Nanobody mutations at the surface of a RelE/ParE family toxin

The binder covers a largely helical surface on its target, a type II toxin-antitoxin system RelE/ParE family toxin from Campylobacterales. Aromatic and aliphatic side chains form a hydrophobic patch there, beside a polar stretch of serine, asparagine and glutamates. All structures and binding outcomes here are computed, not measured.

Target: MHKILYSNQAYTDLEEAISYISKESSRNAFEYLSRYENKIELLKLNPNMGNDCKNKNIKKSCKILVHESHIIVYKVIKSKKEIFIIRIFHASVNYKNKL

Starting nanobody (VHH): EVQLVESGGRLVRTGGSLRLSCAASGDISNIYQMGWFRQAPGKEREVVAEINAKFGLTWHADFVKGRFTISRDNAKNTVYLQMNSLKPEDTAVYYCAAIYRYRLSNEYDHWGQGTQVTVSS

In silico complex, binder last:
């Protein structure tokens, strides 16, 4: 299975998403995190499951995986069996400008 | 395999405090989530509090909010339930439980033997 690594900004992105949900419901935030972790376990088993960033007219080597109201931007480092999580954006954000 | 062992249950007076411990051993790297449950005689088992193993996020049932606190000591692989302002209705067997990561289910599938908490008037 591939190892998951986070950029500093992606880690902050996840914390902010959880904090935002928690303002409305601590139960919803807890369950969102549970489902996020299940998605990451699936990603470890199928590293290429996301859409290629080139299909979104983004010229960087990356993939995009939709999870509920958020978009996970990542890349696969095949030689190291690593998945590097670059950013996690809310789906309403114009994230292409930020890559 | 993972094993969970609860401790700390005893008789206490109404208004008292008690700290329960749940020590996890074995293949603990795959523990996804832990929780405290309780079951009083003749009643269904109910969730008291939960904690995410990786990120430490916690949740508490409304009937214990402000009185009970779940916490974790990562160095000891131990989860605690601090129980304050105890009431007779808190009398139950308290169980520690875990969701084991290699299963992609949110169902608790590892359980301790339980520890009895009795709250007297």
């Amino acid at each position: 299975m591939h190892k998951i690594l986070y950029s500093n900004q992606a880690y902050t992105d996840l914390e902010e998403a959880i904090s935002y949900i928690s303002k409305e419901s601590s139960r919803n935030a807890f369950e969102y995190l549970s489902r996020y972790e299940n998605k990451i376990e699936l990603l470890k088993l199928n590293p290429n499951m996301g859409n290629d960033c080139k299909n979104k007219n983004i010229k960087k080597s990356c993939k995009i995986l939709v999870h509920e109201s958020h978009i996970i931007v990542y890349k696969v480092i095949k030689s190291k069996k690593e998945i590097f999580i670059i950013r996690i954006f809310h789906a309403s954000v114009n994230y292409k400008n930020k890559l | 395999e993972v094993q969970l062992v609860e401790s700390g249950g005893r008789l206490v007076r109404t208004g008292g405090s008690l700290r329960l411990s749940c020590a996890a051993s074995g293949d603990i790297s795959n523990i996804y989530q832990m929780g405290w449950f309780r079951q009083a005689p003749g009643k269904e088992r109910e969730v008291v509090a939960e904690i995410n193993a990786k990120f430490g996020l916690t949740w508490h049932a409304d009937f214990v909010k402000g009185r009970f606190t779940i916490s974790r000591d990562n160095a000891k692989n131990t989860v605690y339930l601090q129980m304050n302002s105890l009431k007779p209705e808190d009398t139950a067997v308290y169980y520690c439980a875990a969701i084991y990561r290699y299963r992609l289910s949110n169902e608790y599938d590892h359980w301790g033997q339980g520890t009895q908490v009795t709250v007297s008037s």

Numbering is sequential along each chain, with no antibody scheme. Mutations are always in the binder, whose binding loops are CDR1, CDR2 and CDR3.

1. In CDR2, Ile51 grazes target Phe30, while Asn52 rests against target Leu33 and hydrogen-bonds to Glu37. Does Ile51Leu/Asn52Val weaken predicted binding? Yes, greatly. No reliable pose emerges. Valine cannot make asparagine's side-chain hydrogen bond, a plausible cause, though neither mutation is tested alone.

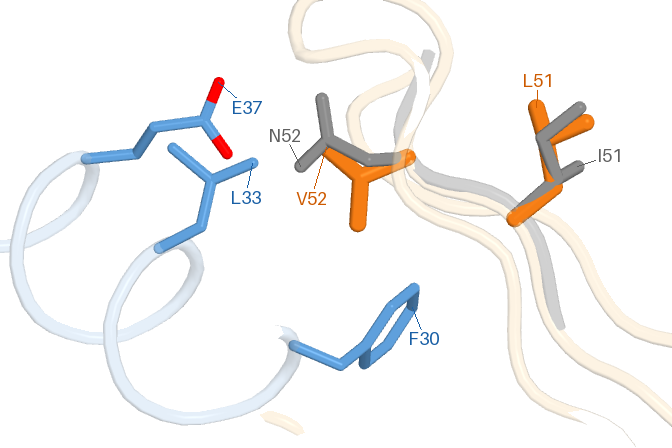
Asn52Val/Ile51Leu laid onto the earlier pose, with old side chains gray, new ones orange, and target Phe30, Leu33 and Glu37 blue. The close-ups each come from a single predicted structure, whose polar contacts are dashed; a bond that most other predictions lack is treated as absent in the text.

2. Binder Leu57 lies against target Ile18, Phe30 and Leu33. Binder Thr58 and Arg101 skim target Phe30 and Glu41 respectively, and Glu107 has no lasting contact. Does Leu57Phe/Thr58Ala/Arg101Pro/Glu107Thr make the binder stick better? No, predicted binding is far worse, with no dependable pose. Proline may distort CDR3, but the four effects cannot be separated.

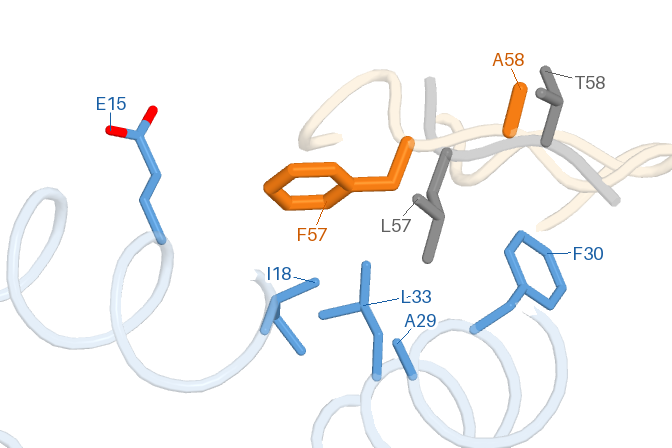
Leu57Phe/Thr58Ala with target Ile18, Phe30 and Leu33.

3. Lys54 in CDR2 only brushes target Glu37. After Lys54Tyr, does the binder attach better? No, it is predicted to attach far less well and cannot be placed confidently. So slight an original contact does not explain the loss.

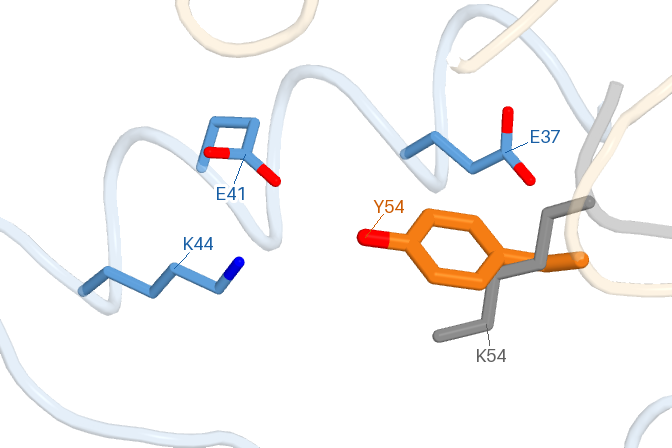
Lys54Tyr with target Glu37, Glu41 and Lys44.

4. Tyr32 in CDR1 touches target Glu37 and hydrogen-bonds to Asn38 and the Ser34 backbone. Binder Leu104 meets target Leu42, while Ile51 and Arg101 make only glancing contact. What is expected of Tyr32Val/Ile51Leu/Arg101Tyr/Leu104Met? Binding is likely much impaired relative to the running best, and the pose is uncertain. Valine may be too short to reach the polar stretch, although the other mutations could contribute.

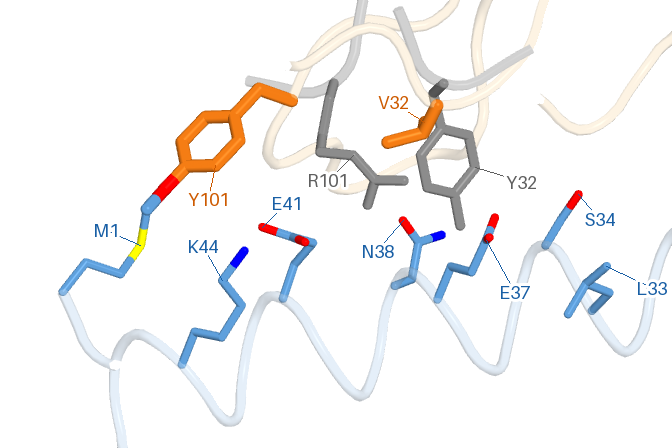
Arg101Tyr/Tyr32Val with target Ser34, Glu37, Asn38 and Glu41.

5. Binder Tyr32 bonds to the polar stretch, and Phe55 in CDR2 contacts target Tyr11, Leu14, Leu33 and Glu37. Does Tyr32Phe/Phe55Trp make the binder less effective? No, it is predicted to be more effective and becomes the running best. Phe32 gives up the hydrogen bonds and leans on target Glu41. Trp55 covers target Tyr6, Tyr11, Leu14 and Leu33, so its larger ring may fill the hydrophobic patch better, though neither mutation is isolated.

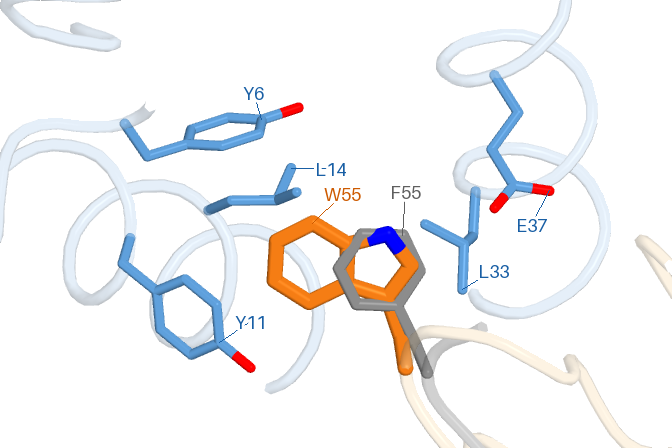
Phe55Trp with target Tyr6, Tyr11, Leu14, Leu33 and Glu37.

6. Binder Trp55 now spans that patch, and Ile51 grazes target Phe30. Does Ile51Met/Trp55Ser improve the grip? No, computed binding is far worse. The pose shifts: Ser55 hydrogen-bonds to target Glu37, Met51 remains marginal, and binder Asn52 and Leu57 lose their packing against target Leu33 and Ile18. Binder Glu50 also approaches the like-charged target Glu31. Removing the large ring probably removes an anchor.

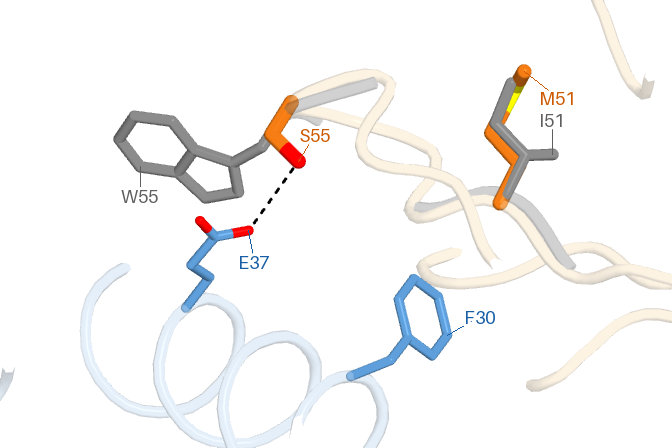
Trp55Ser/Ile51Met with target Phe30 and Glu37, the old binder laid onto the new pose.

7. Binder Trp55 reaches target Tyr6, while Ser105 in CDR3 has no stable contact. After Trp55Phe/Ser105Thr, is attachment better? No, it is predicted to be far weaker. Phe55 exchanges target Tyr6 for Glu37, Thr105 stays unengaged, and binder Arg103 loses its packing against target Glu37. This points toward tryptophan's extra reach, though threonine may share the blame.

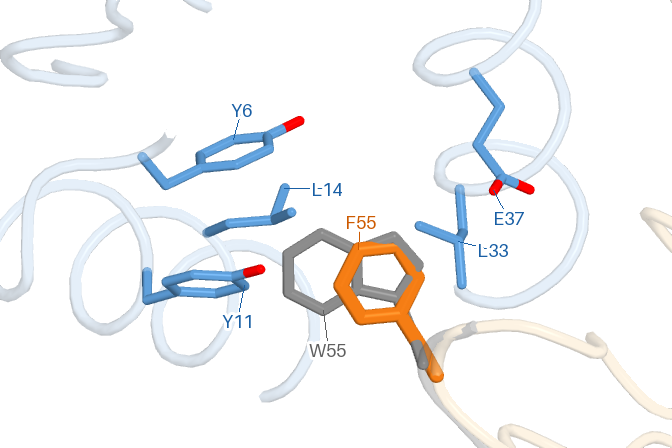
Trp55Phe with target Tyr6, Tyr11, Leu14, Leu33 and Glu37.

8. Binder Arg103 hydrogen-bonds to target Ser34, forms a salt bridge with Glu37 and touches Glu41. Binder Trp55 occupies the hydrophobic patch, while Thr58 and Asn106 skim target Phe30 and Ser34. How should Trp55Phe/Thr58Ala/Arg103Asn/Asn106Gly compare with the running best? Binding is expected to be severely impaired. No trustworthy pose results, perhaps because hydrophobic and polar contacts are weakened together.

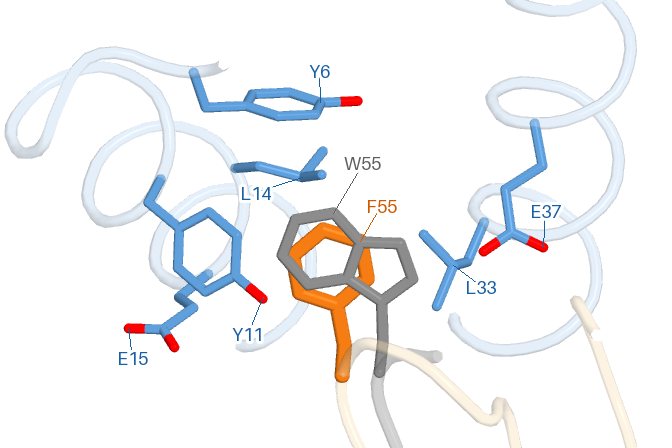
Trp55Phe with target Tyr6, Tyr11, Leu14, Glu15, Leu33 and Glu37.

9. Leu104 in CDR3 sits against target Asn38, Glu41 and Leu42. Does Leu104His reduce predicted binding? Yes, sharply. His104 holds no steady contact, and neighbouring Arg103 loses its hydrogen bond to target Ser34 and some packing. Leucine's aliphatic side chain apparently seats this loop in a way that the more polar ring cannot.

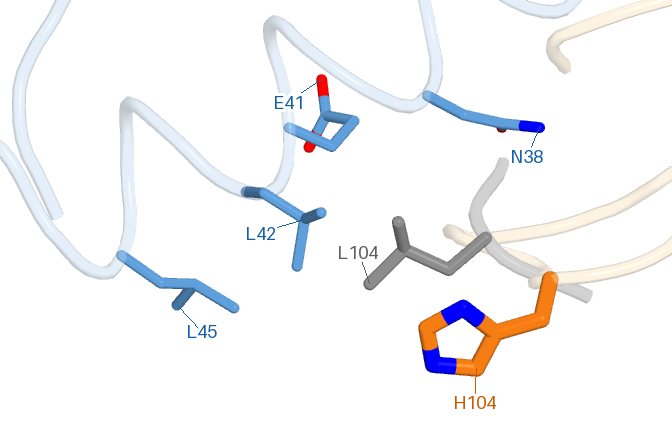
Leu104His with target Asn38, Glu41, Leu42 and Leu45.

10. Glu50 in CDR2 forms a salt bridge with target Arg27 and lies against Phe30. Does Glu50Gly help the binder stick? No, modelled binding is far worse, with no convincing pose. Glycine offers neither charge nor side-chain packing and may loosen the backbone; any of these could matter.

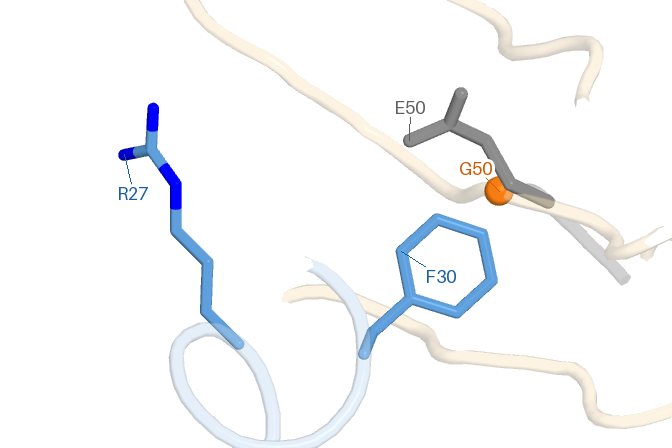
Glu50Gly with target Arg27 and Phe30.

11. Binder Trp59 covers target Arg27 and Phe30, and Leu104 meets target Asn38, Glu41 and Leu42. Does the Trp59Tyr/Leu104Asn candidate attach better? No, it is predicted to attach much less well. Tyr59 keeps both contacts and adds target Ser26, but Asn104 disengages and binder Arg103 again loses target Ser34. The resemblance to Leu104His suggests that losing leucine is the main cost.

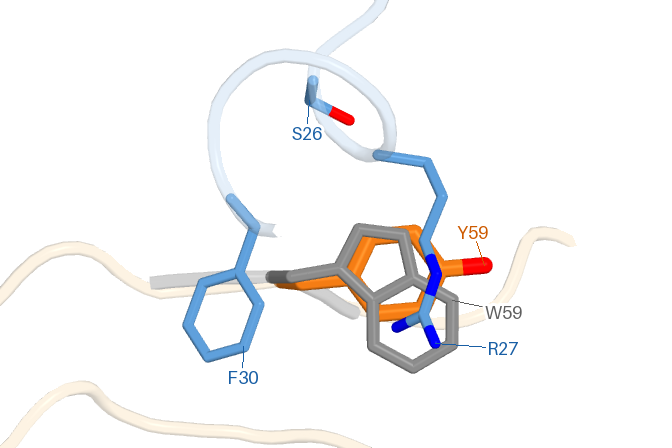
Trp59Tyr with target Ser26, Arg27 and Phe30.

12. Binder Lys54 brushes target Glu37, Trp55 fills the hydrophobic patch, and Arg103 and Leu104 hold CDR3 along the polar stretch. What is the forecast for Lys54Asn/Trp55Tyr/Arg103His/Leu104Glu? Binding is predicted to fall far below the running best. Asn54 and Tyr55 hydrogen-bond to target Glu37 and Tyr6 respectively, but His103 and Glu104 largely let go. The new bonds seem unable to compensate, and target Glu41 may repel Glu104.

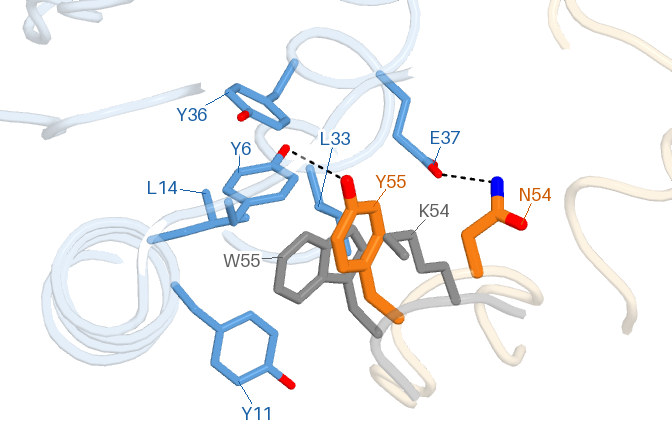
Trp55Tyr/Lys54Asn with target Tyr6, Leu14, Leu33 and Glu37.

13. Phe32 in CDR1 leans on target Glu41. Does Phe32Lys render the binder less effective? No, predicted binding improves, making this candidate the running best. Lys32 hydrogen-bonds to target Ser34 and Asn38 and lies along Glu37. Binder Arg101 gains a salt bridge to target Glu37 and Asn106 a hydrogen bond to target Asn38, while Arg103 loses contacts. A flexible, positive hydrogen-bond donor probably suits this acidic, polar stretch.

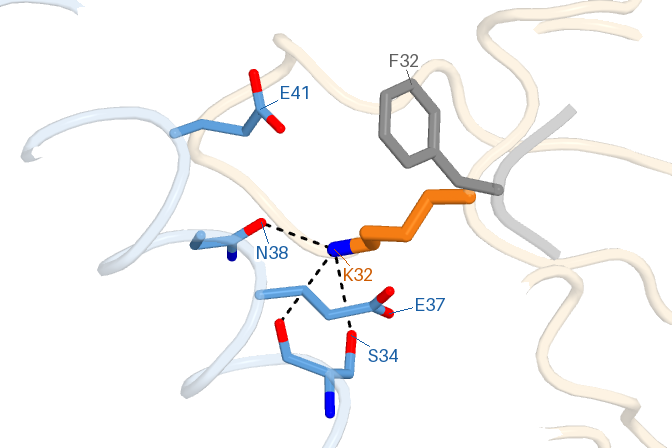
Phe32Lys with target Ser34, Glu37, Asn38 and Glu41.

14. Asn106 in CDR3 hydrogen-bonds to target Ser34 and Asn38. Does Asn106Met make the binder stick better? No, predicted binding stays roughly where it was, and asparagine is kept. Met106 lies against target Glu31, Ser34 and Arg35, so new packing may offset the lost bonds.

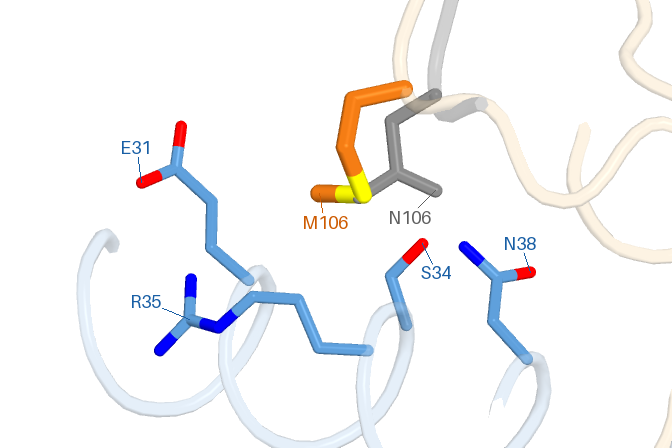
Asn106Met with target Glu31, Ser34, Arg35 and Asn38.

15. Binder Ile51 grazes target Phe30, Trp55 covers the hydrophobic patch, and Asn52 and Asn106 hydrogen-bond to the polar stretch. After Ile51Ser/Asn52Tyr/Trp55Leu/Asn106Gln, does the binder hold on better? No, its predicted hold is far poorer, and the pose is unresolved. Tyrosine may crowd position 52 while leucine underfills the patch, but no single cause is established.

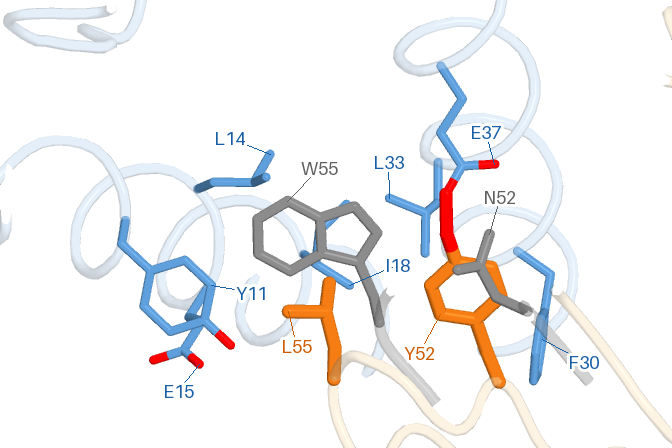
Trp55Leu/Asn52Tyr with target Tyr11, Leu14, Phe30, Leu33 and Glu37.

16. Binder Leu57 contacts target Ile18, Phe30 and Leu33. Binder Thr58, Tyr102 and Ser105 only skim target Phe30, Glu41 and Asn38 respectively. What is expected of Leu57Phe/Thr58Phe/Tyr102Glu/Ser105Asp? Binding is predicted to improve, and this candidate becomes the running best. Phe57 rests on target Ile18 and Leu33, Phe58 makes only glancing contact, and neither new acid engages steadily. Binder Asn52 gains target Phe30, and Trp55 gains target Glu15. CDR2 may settle more snugly, but the contacts do not reveal which mutation helps.

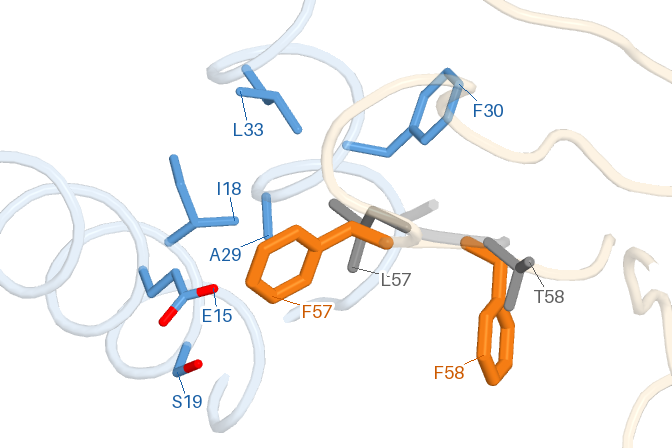
Leu57Phe/Thr58Phe with target Glu15, Ile18, Phe30 and Leu33.

The best design overall carries Tyr32Lys/Phe55Trp/Leu57Phe/Thr58Phe/Tyr102Glu/Ser105Asp and is predicted to bind far better than the start, with a confidently modelled interface.

Final nanobody: EVQLVESGGRLVRTGGSLRLSCAASGDISNIKQMGWFRQAPGKEREVVAEINAKWGFFWHADFVKGRFTISRDNAKNTVYLQMNSLKPEDTAVYYCAAIYRERLDNEYDHWGQGTQVTVSS

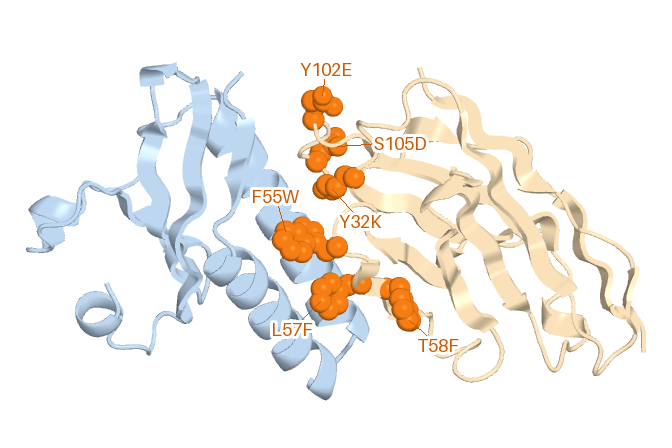
The whole final complex, with the target pale blue, the binder pale orange and side chains that differ from the start as orange spheres.

The predictions favor broad aromatic coverage from CDR2. Binder Trp55 spans target Tyr6, Tyr11, Leu14, Glu15 and Leu33, and every candidate that replaces it fares far worse, though always alongside other mutations. A hydrophobic residue at binder position 57 covers target Ile18 and Leu33, and an aromatic at 59 covers target Arg27 and Phe30. Binder Glu50 is worth keeping, although the final model shows its packing against target Phe30 without the earlier salt bridge.

Along target Ser34, Glu37 and Asn38, the predictions favor hydrogen-bond donors and positive charge, supplied by binder Lys32, Gln33, Asn52, Arg101 and Asn106, with methionine tolerated at 106. Beside target Leu42, they favor leucine at binder position 104. They argue against polar or acidic replacements there, glycine at 50, tyrosine at 54 and smaller side chains at 55.